# Antibody mutations at an acidic, partly hydrophobic site on a carrier domain

A tryptophan marks this site on a carrier domain-containing protein from Tsuneonella, where nonpolar side chains sit beside several acidic ones. The binder was an antibody Fv. All structures and binding effects here are model predictions, and experiments could show otherwise.

Target sequence: MLESVGLGGDGDEAIAIENAFARFGVDVPIEDAPKWVTVGDVWSSLCRIVPRAPDQPDAFLRFCTALACESSVDPRLVDQDSRLLV

Starting Fv: VH: QVQLVESGGGVVQPGRSLRLSCASSGFNFKYGTMHWVRQPPGKGLEWVAFIRIDRNEKYYSDSVKGRFTISRDNSKNTVYLQMNSLRAEDTALYYCARLPLPLTLPGAKAYWGQGTLVTVSS VL: EIVLTQSPSSLSASVQDRVTITCRASQVIDNSLAWFQQKPGKAPKLLIYAADNLQSGVPSRFRGSGSGTDFTLTISSLQPEDFATYYCQQPYDYIRTFGGGTKVDIK

Computed backbone of the complex, before any changes:
């Protein structure tokens, strides 16, 4: 599994996360952001807001696809321990 | 290395126009934001304008709205500030910067250029 | 636009003093407040983001606190290199604003 999603921390991470939450029809819980180091941290915040998200087909993969849309990483290789920033 | 380099400052008469440039390197320009912040000599920081580069969304302070235009050229990794109808109170050192977003992660970055001086005087 | 009021506008302190600077927002801005340090002739430097999160490479003597409308920057033991002007800044609204600044002079 990948060590990182490959985001640079130059603003691309904020856009990626906004897009990922938008895929599930919700706004980003910005107050959680200072705790977000790994994909799992962000996924946990989503599941708190959308409790049924894990029940949707390929939900985690769709979430990772949105996070990795500009970074060229294969989202199927991302897991909850993968870091957001390089 | 991340670099932000402002240029285009100078001395101009009131009512004239000036265009500032902010050339950038060392980061992902397309998905970022860029701000113009000015500082009159001996005074505090004043935010001027902001562009969300990927969506070409532009925002202005009330003090410059209608007179200044922020823009981007993605092929040159450059943001511009077109300043029309300049006034004496626009005199300042103009910085380009990447400022914190509402959504800020651990390890997210902020950068400032060196500034370019604009002096508006008769 | 959101007005940020800093207090005090200036202060004098000795090396190793505890220094406290406040920033009050004209409306609730949750934790969306940053603190910047600016030394004479230099561009500002980010110290604190999201009210209480220390930027990488910033000494641990700097501490941010507060939420809502009332925010504080504390320097627990002032060092000679901390002689600077400090600004709060809010990214809550697309229309950004800065506080008026607090100049910290060594006594």
């Amino acid at each position: 599994m990948l060590e990182s999603v490959g985001l640079g921390g130059d603003g691309d991470e904020a856009i990626a996360i906004e897009n990922a939450f938008a895929r599930f029809g919700v706004d980003v819980p910005i107050e959680d952001a200072p705790k977000w180091v790994t994909v799992g941290d962000v996924w946990s915040s989503l599941c708190r807001i959308v409790p049924r998200a894990p029940d949707q087909p390929d939900a985690f993969l769709r979430f990772c696809t949105a996070l990795a849309c500009e970074s060229s990483v294969d989202p199927r290789l991302v897991d909850q321990d993968s870091r957001l920033l390089v | 290395q991340v670099q932000l380099v402002e240029s285009g400052g100078g001395v101009v008469q009131p009512g004239r126009s000036l265009r500032l440039s902010c050339a950038s390197s060392g980061f992902n320009f397309k998905y970022g934001t860029m701000h113009w912040v000015r500082q009159p000599p001996g005074k505090g920081l004043e935010w001027v304008a902001f562009i969300r580069i990927d969506r070409n969304e532009k925002y202005y302070s009330d003090s410059v709205k209608g007179r200044f235009t922020i823009s981007r050229d993605n092929s040159k990794n450059t943001v511009y500030l077109q300043m029309n109808s300049l006034r004496a109170e626009d005199t300042a050192l103009y910085y380009c910067a990447r400022l914190p977003l509402p959504l800020t992660l651990p390890g997210a970055k902020a950068y400032w250029g060196q500034g370019t001086l604009v002096t508006v005087s008769s | 636009e959101i007005v940020l009021t800093q207090s005090p506008s200036s202060l004098s302190a000795s090396v190793q003093d505890r220094v406290t600077i406040t920033c009050r927002a004209s409306q609730v801005i949750d934790n969306s407040l940053a603190w910047f340090q600016q030394k004479p002739g230099k561009a500002p430097k980010l110290l604190i983001y999201a009210a209480d999160n220390l930027q990488s490479g910033v000494p641990s003597r700097f501490r941010g606190s507060g939420s809502g409308t009332d925010f504080t920057l504390t320097i627990s033991s002032l060092q000679p290199e901390d002689f600077a002007t400090y600004y709060c800044q809010q990214p809550y609204d697309y229309i950004r604003t800065f506080g008026g600044g607090t100049k910290v002079d060594i006594k």

Numbering is sequential along each chain. Each round was compared with the working design, the best so far.

## 1. Heavy-chain Y31->D/K109->F

Y31, in CDR-H1, packed against target D12, I15 and E70, hydrogen-bonding to E70 and the D12 backbone. K109, in CDR-H3, bonded to the backbone of target G8 and G9. Predicted binding was sharply reduced, and no reliable pose emerged. An added acid and a lost positive charge may both have suited this acidic surface poorly.

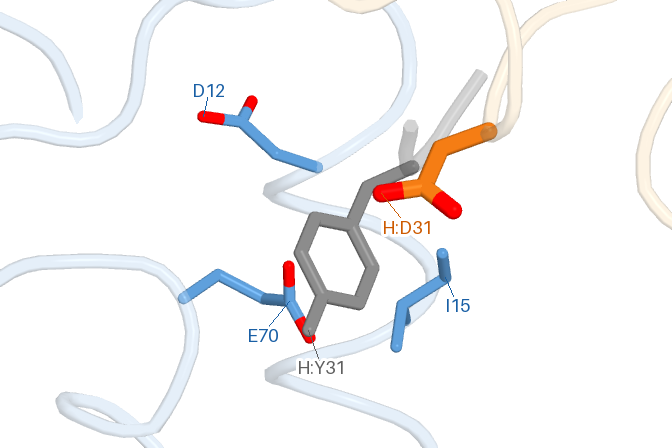
Heavy-chain Y31->D near target D12, I15 and E70, with the old side chain gray, the new one orange and target residues blue. The close-ups each come from a single predicted structure, whose polar contacts are dashed; the text counts only contacts that most of the models share.

## 2. Heavy-chain D54->S/L103->F

D54, in CDR-H2, rested against target I15, while L103, in CDR-H3, contacted A14, I17, V28, A33 and W36. The modelled interface deteriorated severely. Without a dependable pose, neither mutation could be singled out.

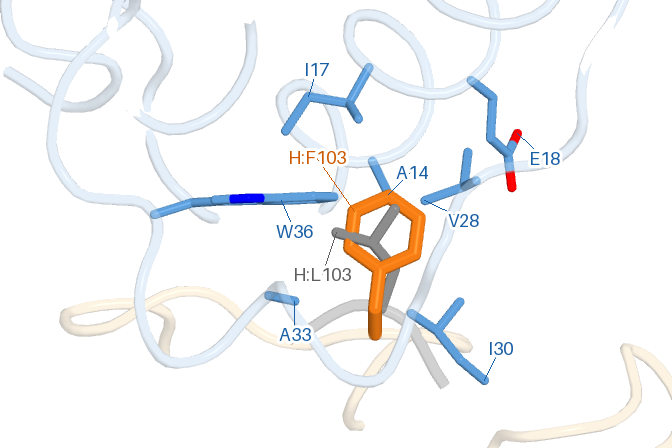
Heavy-chain L103->F among target A14, I17, V28, I30, A33 and W36.

## 3. Heavy-chain Y31->W/A108->R

Y31 lay against target D12, I15 and E70, and A108 only grazed G9, E13 and L85. The pair was predicted to diminish binding greatly, leaving the pose uncertain. Either larger side chain might have crowded the interface.

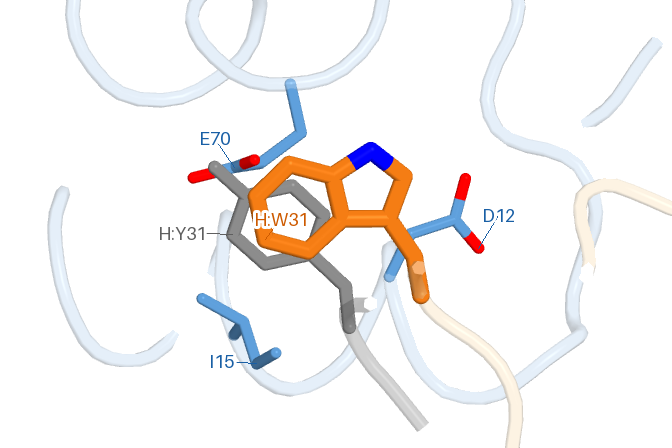
Heavy-chain Y31->W beside target D12, I15 and E70.

## 4. Heavy-chain P106->F/light-chain N31->H

P106 packed against target P34 and W36, and light-chain N31 brushed E31. Predicted binding was much reduced, with no trustworthy pose. Losing proline may have loosened CDR-H3, although the histidine's effect was not separated.

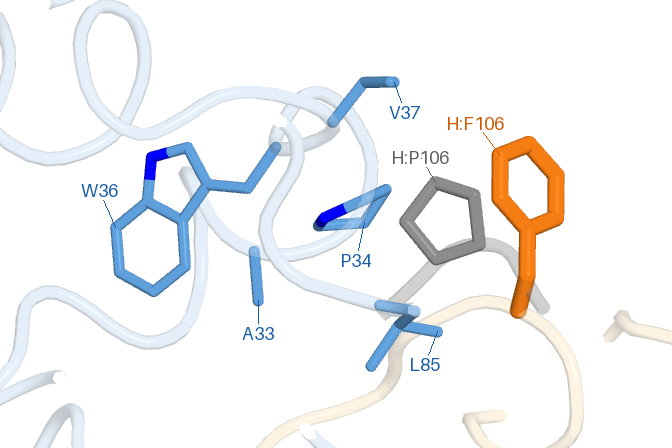
Heavy-chain P106->F near target P34, W36 and V37.

## 5. Heavy-chain A108->S

The alanine made only glancing contact with target G9, E13 and L85. With serine, the modelled interface improved, and this became the working design. S108 hydrogen-bonded to target E13, plausibly because a hydroxyl reaches the carboxylate with little added bulk. Heavy-chain L105 meanwhile lost its packing against target I17 and A33.

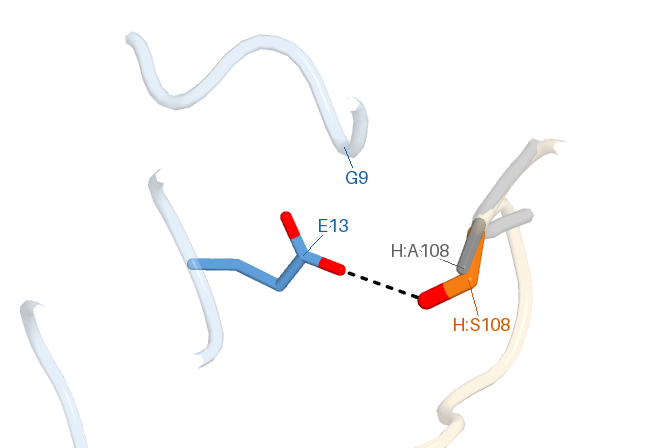
Heavy-chain A108->S beside target G9 and E13.

## 6. Heavy-chain G107->D/S108->A

G107 skimmed target L85, and S108 held the hydrogen bond to E13. The combination was predicted to diminish binding steeply and gave no credible pose. Since the starting design had docked with A108, the aspartate was the likelier cause, perhaps through crowding or repulsion from target E13.

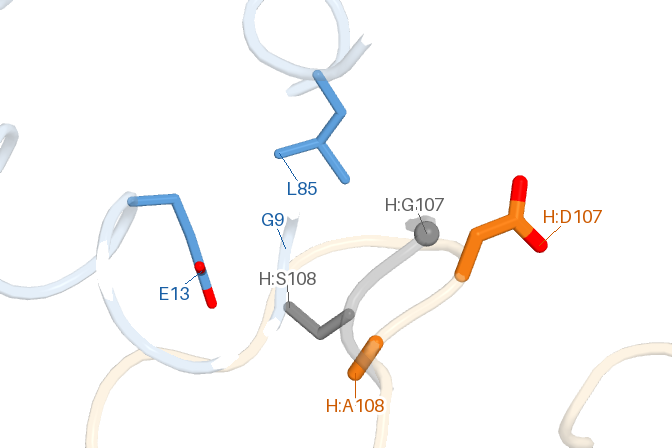
Heavy-chain G107->D/S108->A near target G9, E13 and L85.

## 7. Light-chain D30->S

D30, in CDR-L1, had no consistent contact with the target. Predicted binding was essentially unchanged, so the mutation was not kept. Serine just reached target E31, suggesting a peripheral position.

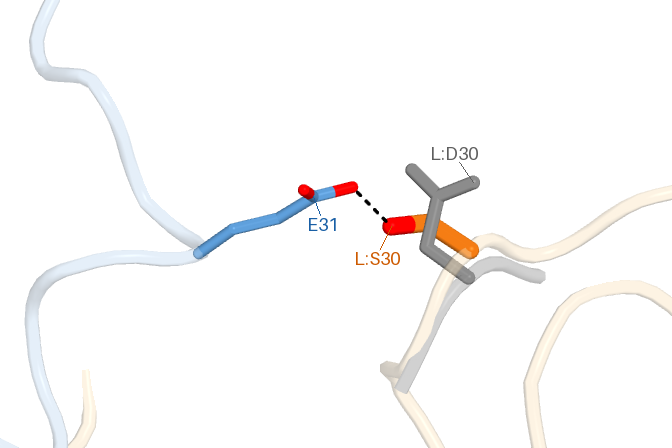
Light-chain D30->S near target E31.

## 8. Heavy-chain D54->I

The aspartate packed against target I15. With isoleucine, the modelled interface deteriorated. I54 scarcely met I15, although heavy-chain L103 gained packing against target I30, and K109 against G9. A hydrophobic neighbour was evidently not enough reason for a hydrophobic residue here.

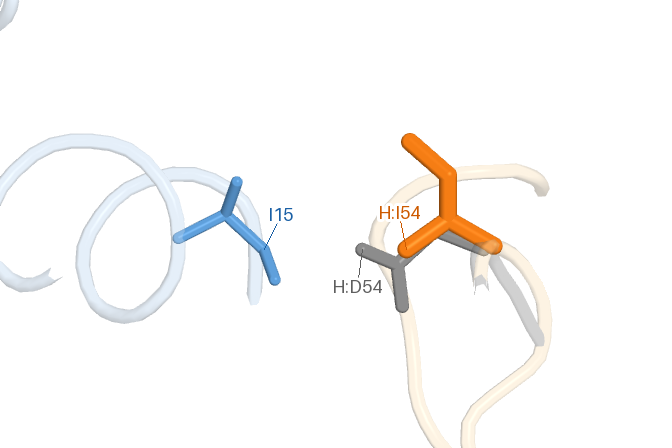
Heavy-chain D54->I next to target I15.

## 9. Heavy-chain D54->R

Arginine replaced the same aspartate beside target I15. Predicted binding was heavily reduced, and the pose became unreliable despite the target's many acids. Aspartate may have helped shape CDR-H2, though the contacts did not establish this.

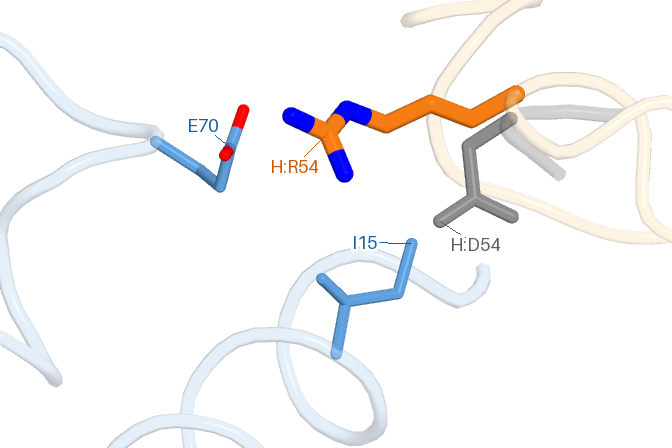
Heavy-chain D54->R, laid onto the earlier design's pose, with target I15 and E70.

## 10. Heavy-chain Y31->K/L103->F

Y31 contacted target D12, I15 and E70, and L103 now packed against A14, I17 and V28. Together the mutations were predicted to boost binding, and both entered the working design.

K31 kept the packing and the backbone bond to target D12 while forming a salt bridge with E70. F103 extended its reach to target I30, A33 and W36. Heavy-chain Y111 gained a hydrogen bond to target D10, while R98 and P102 lost packing against D10 and I30, respectively. Charge pairing and fuller hydrophobic contact could each have helped. The result also suggested that round 2 had suffered from D54->S or from that particular pairing.

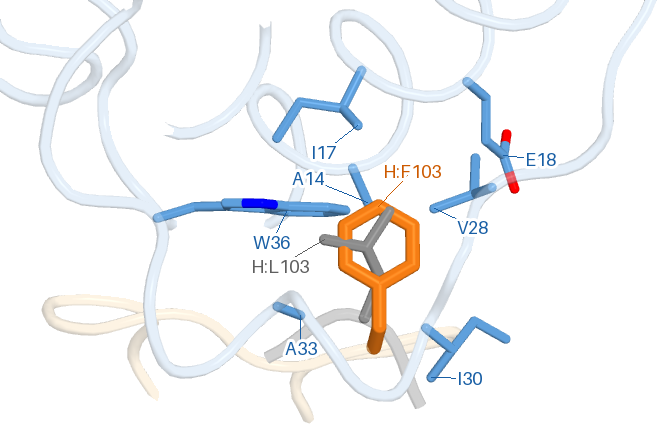
Heavy-chain L103->F with target A14, I17, V28, I30, A33 and W36.

## 11. Heavy-chain L101->I/T104->V

L101 lightly touched target A14, as T104 did A33 and P34. The modelled interface deteriorated markedly. Both replacements stayed marginal, but three heavy-chain contacts disappeared: K31 with target I15, R55's salt bridge with E18, and Y111's bond to D10. R98 gained packing and a salt bridge with target D10. A subtle change in CDR-H3 shape may have shifted the whole fit.

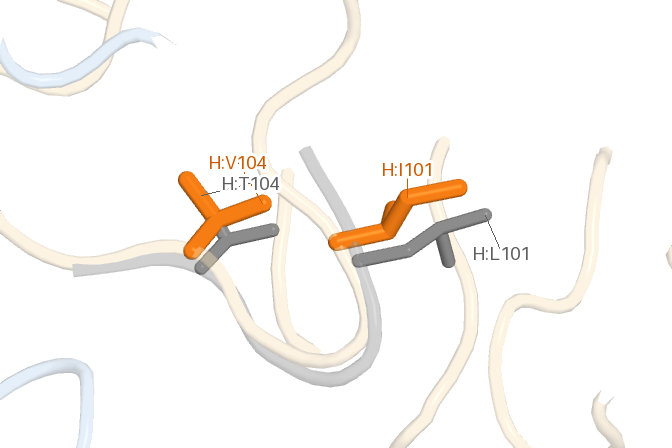
Heavy-chain L101->I/T104->V, with no target residue close enough to be drawn.

## 12. Heavy-chain R98->K/light-chain A50->V

R98 hydrogen-bonded to the backbone of target D10, and light-chain A50 grazed P34. Predicted binding was greatly reduced. K98 merely packed against target D10, and V50 brushed I30. Heavy-chain R55 gained a bond to target N19, but K31 lost its D12 backbone bond, I15 packing and E70 salt bridge. Either mutation could have displaced the antibody.

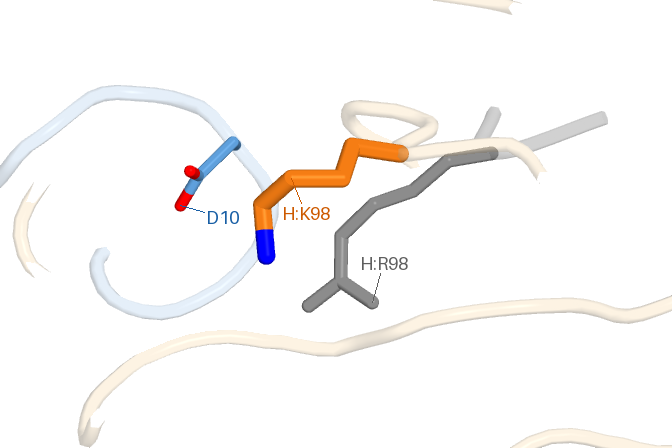
Heavy-chain R98->K beside target D10.

## 13. Heavy-chain D54->Y/P106->E

D54 sat against target I15, and P106 against P34 and V37. These mutations were predicted to diminish binding substantially, and no convincing pose remained. Glutamate probably suited proline's nonpolar contacts poorly, but other replacements of D54 had also fared badly.

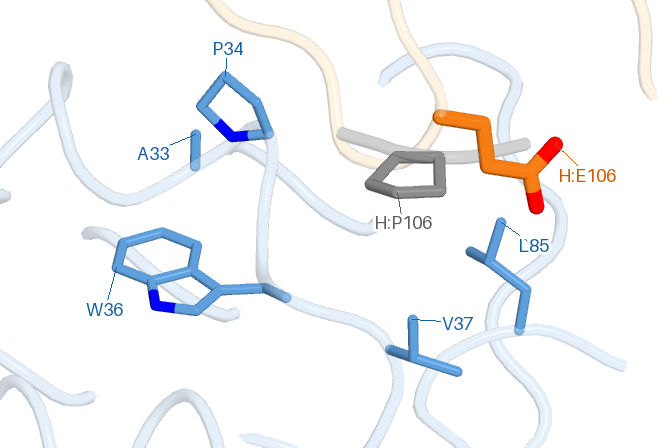
Heavy-chain P106->E near target P34, W36 and V37.

## 14. Heavy-chain R55->G/T104->P

R55 formed a salt bridge with target E18, while T104 lay at the edge of A33 and P34. The modelled interface deteriorated drastically, without a settled pose. Losing the charge pair or constraining the CDR-H3 backbone could each have been responsible.

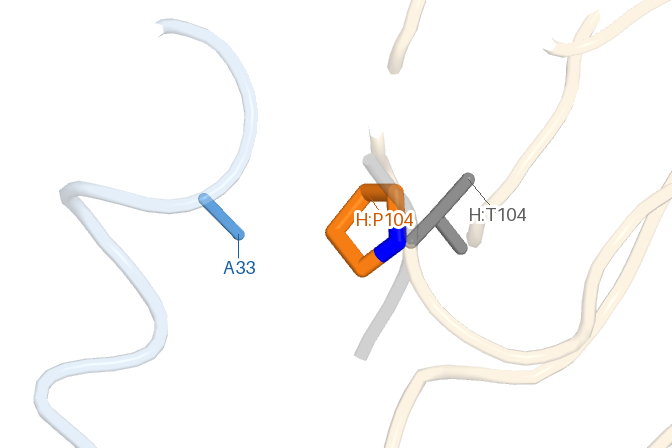
Heavy-chain T104->P near target A33.

## 15. Heavy-chain P102->G/L105->I

P102 faintly contacted target A14, E18 and I30, and L105 packed against E13, W36 and L85. Predicted binding was improved, and both mutations were kept. I105 retained those contacts and added target I17, A33 and L84. G102 only grazed target I30, and heavy-chain K109 gained packing against G9. Glycine's flexibility, isoleucine's shape or both may have seated the loop better.

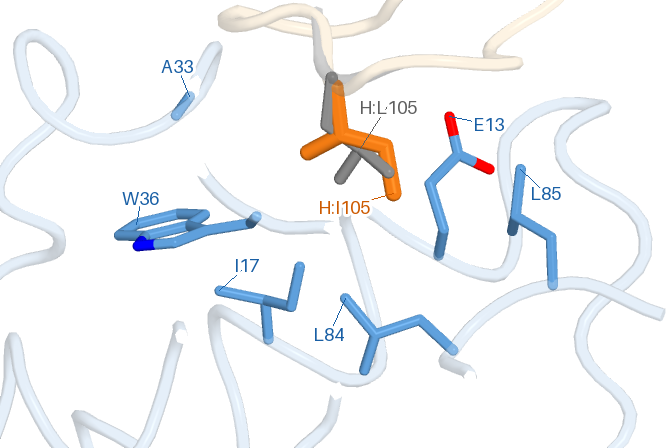
Heavy-chain L105->I among target E13, I17, A33, W36, L84 and L85.

## What the predictions favored

The best design, from round 15, carried heavy-chain Y31->K/P102->G/L103->F/L105->I/A108->S. Its interface was confidently modelled, and predicted binding was greatly improved over the start.

Final Fv: VH: QVQLVESGGGVVQPGRSLRLSCASSGFNFKKGTMHWVRQPPGKGLEWVAFIRIDRNEKYYSDSVKGRFTISRDNSKNTVYLQMNSLRAEDTALYYCARLPLGFTIPGSKAYWGQGTLVTVSS VL: EIVLTQSPSSLSASVQDRVTITCRASQVIDNSLAWFQQKPGKAPKLLIYAADNLQSGVPSRFRGSGSGTDFTLTISSLQPEDFATYYCQQPYDYIRTFGGGTKVDIK

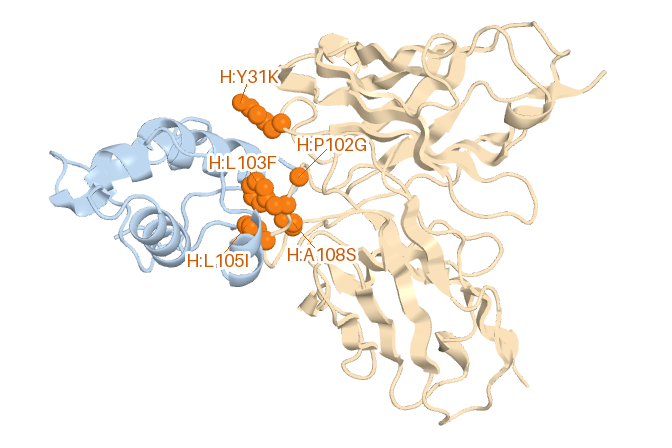
The final complex, with the target pale blue, the binder pale orange and side chains differing from the start as orange spheres.

The predictions favored a hydrophobic CDR-H3 tip against target I17, A33, W36 and their neighbours: heavy-chain F103 and I105, with flexible G102 before them and P106 against target P34 and V37.

Around this core, they favored positive or hydrogen-bonding partners for the target's acids. Heavy-chain K31 paired with target E70, R52 and R55 with E18, and the small S108 with E13. Heavy-chain R98 and K109 held the target backbone from G8 to D10, where F27 also packed. The light chain contributed little beyond N53 against target P34.

The predictions argued most directly against replacing heavy-chain D54. With less certainty, because the mutations came in pairs, they disfavored acids at heavy-chain 31, 106 and 107, bulky residues at 108, and changes to R55, R98, L101, T104, P106 or K109.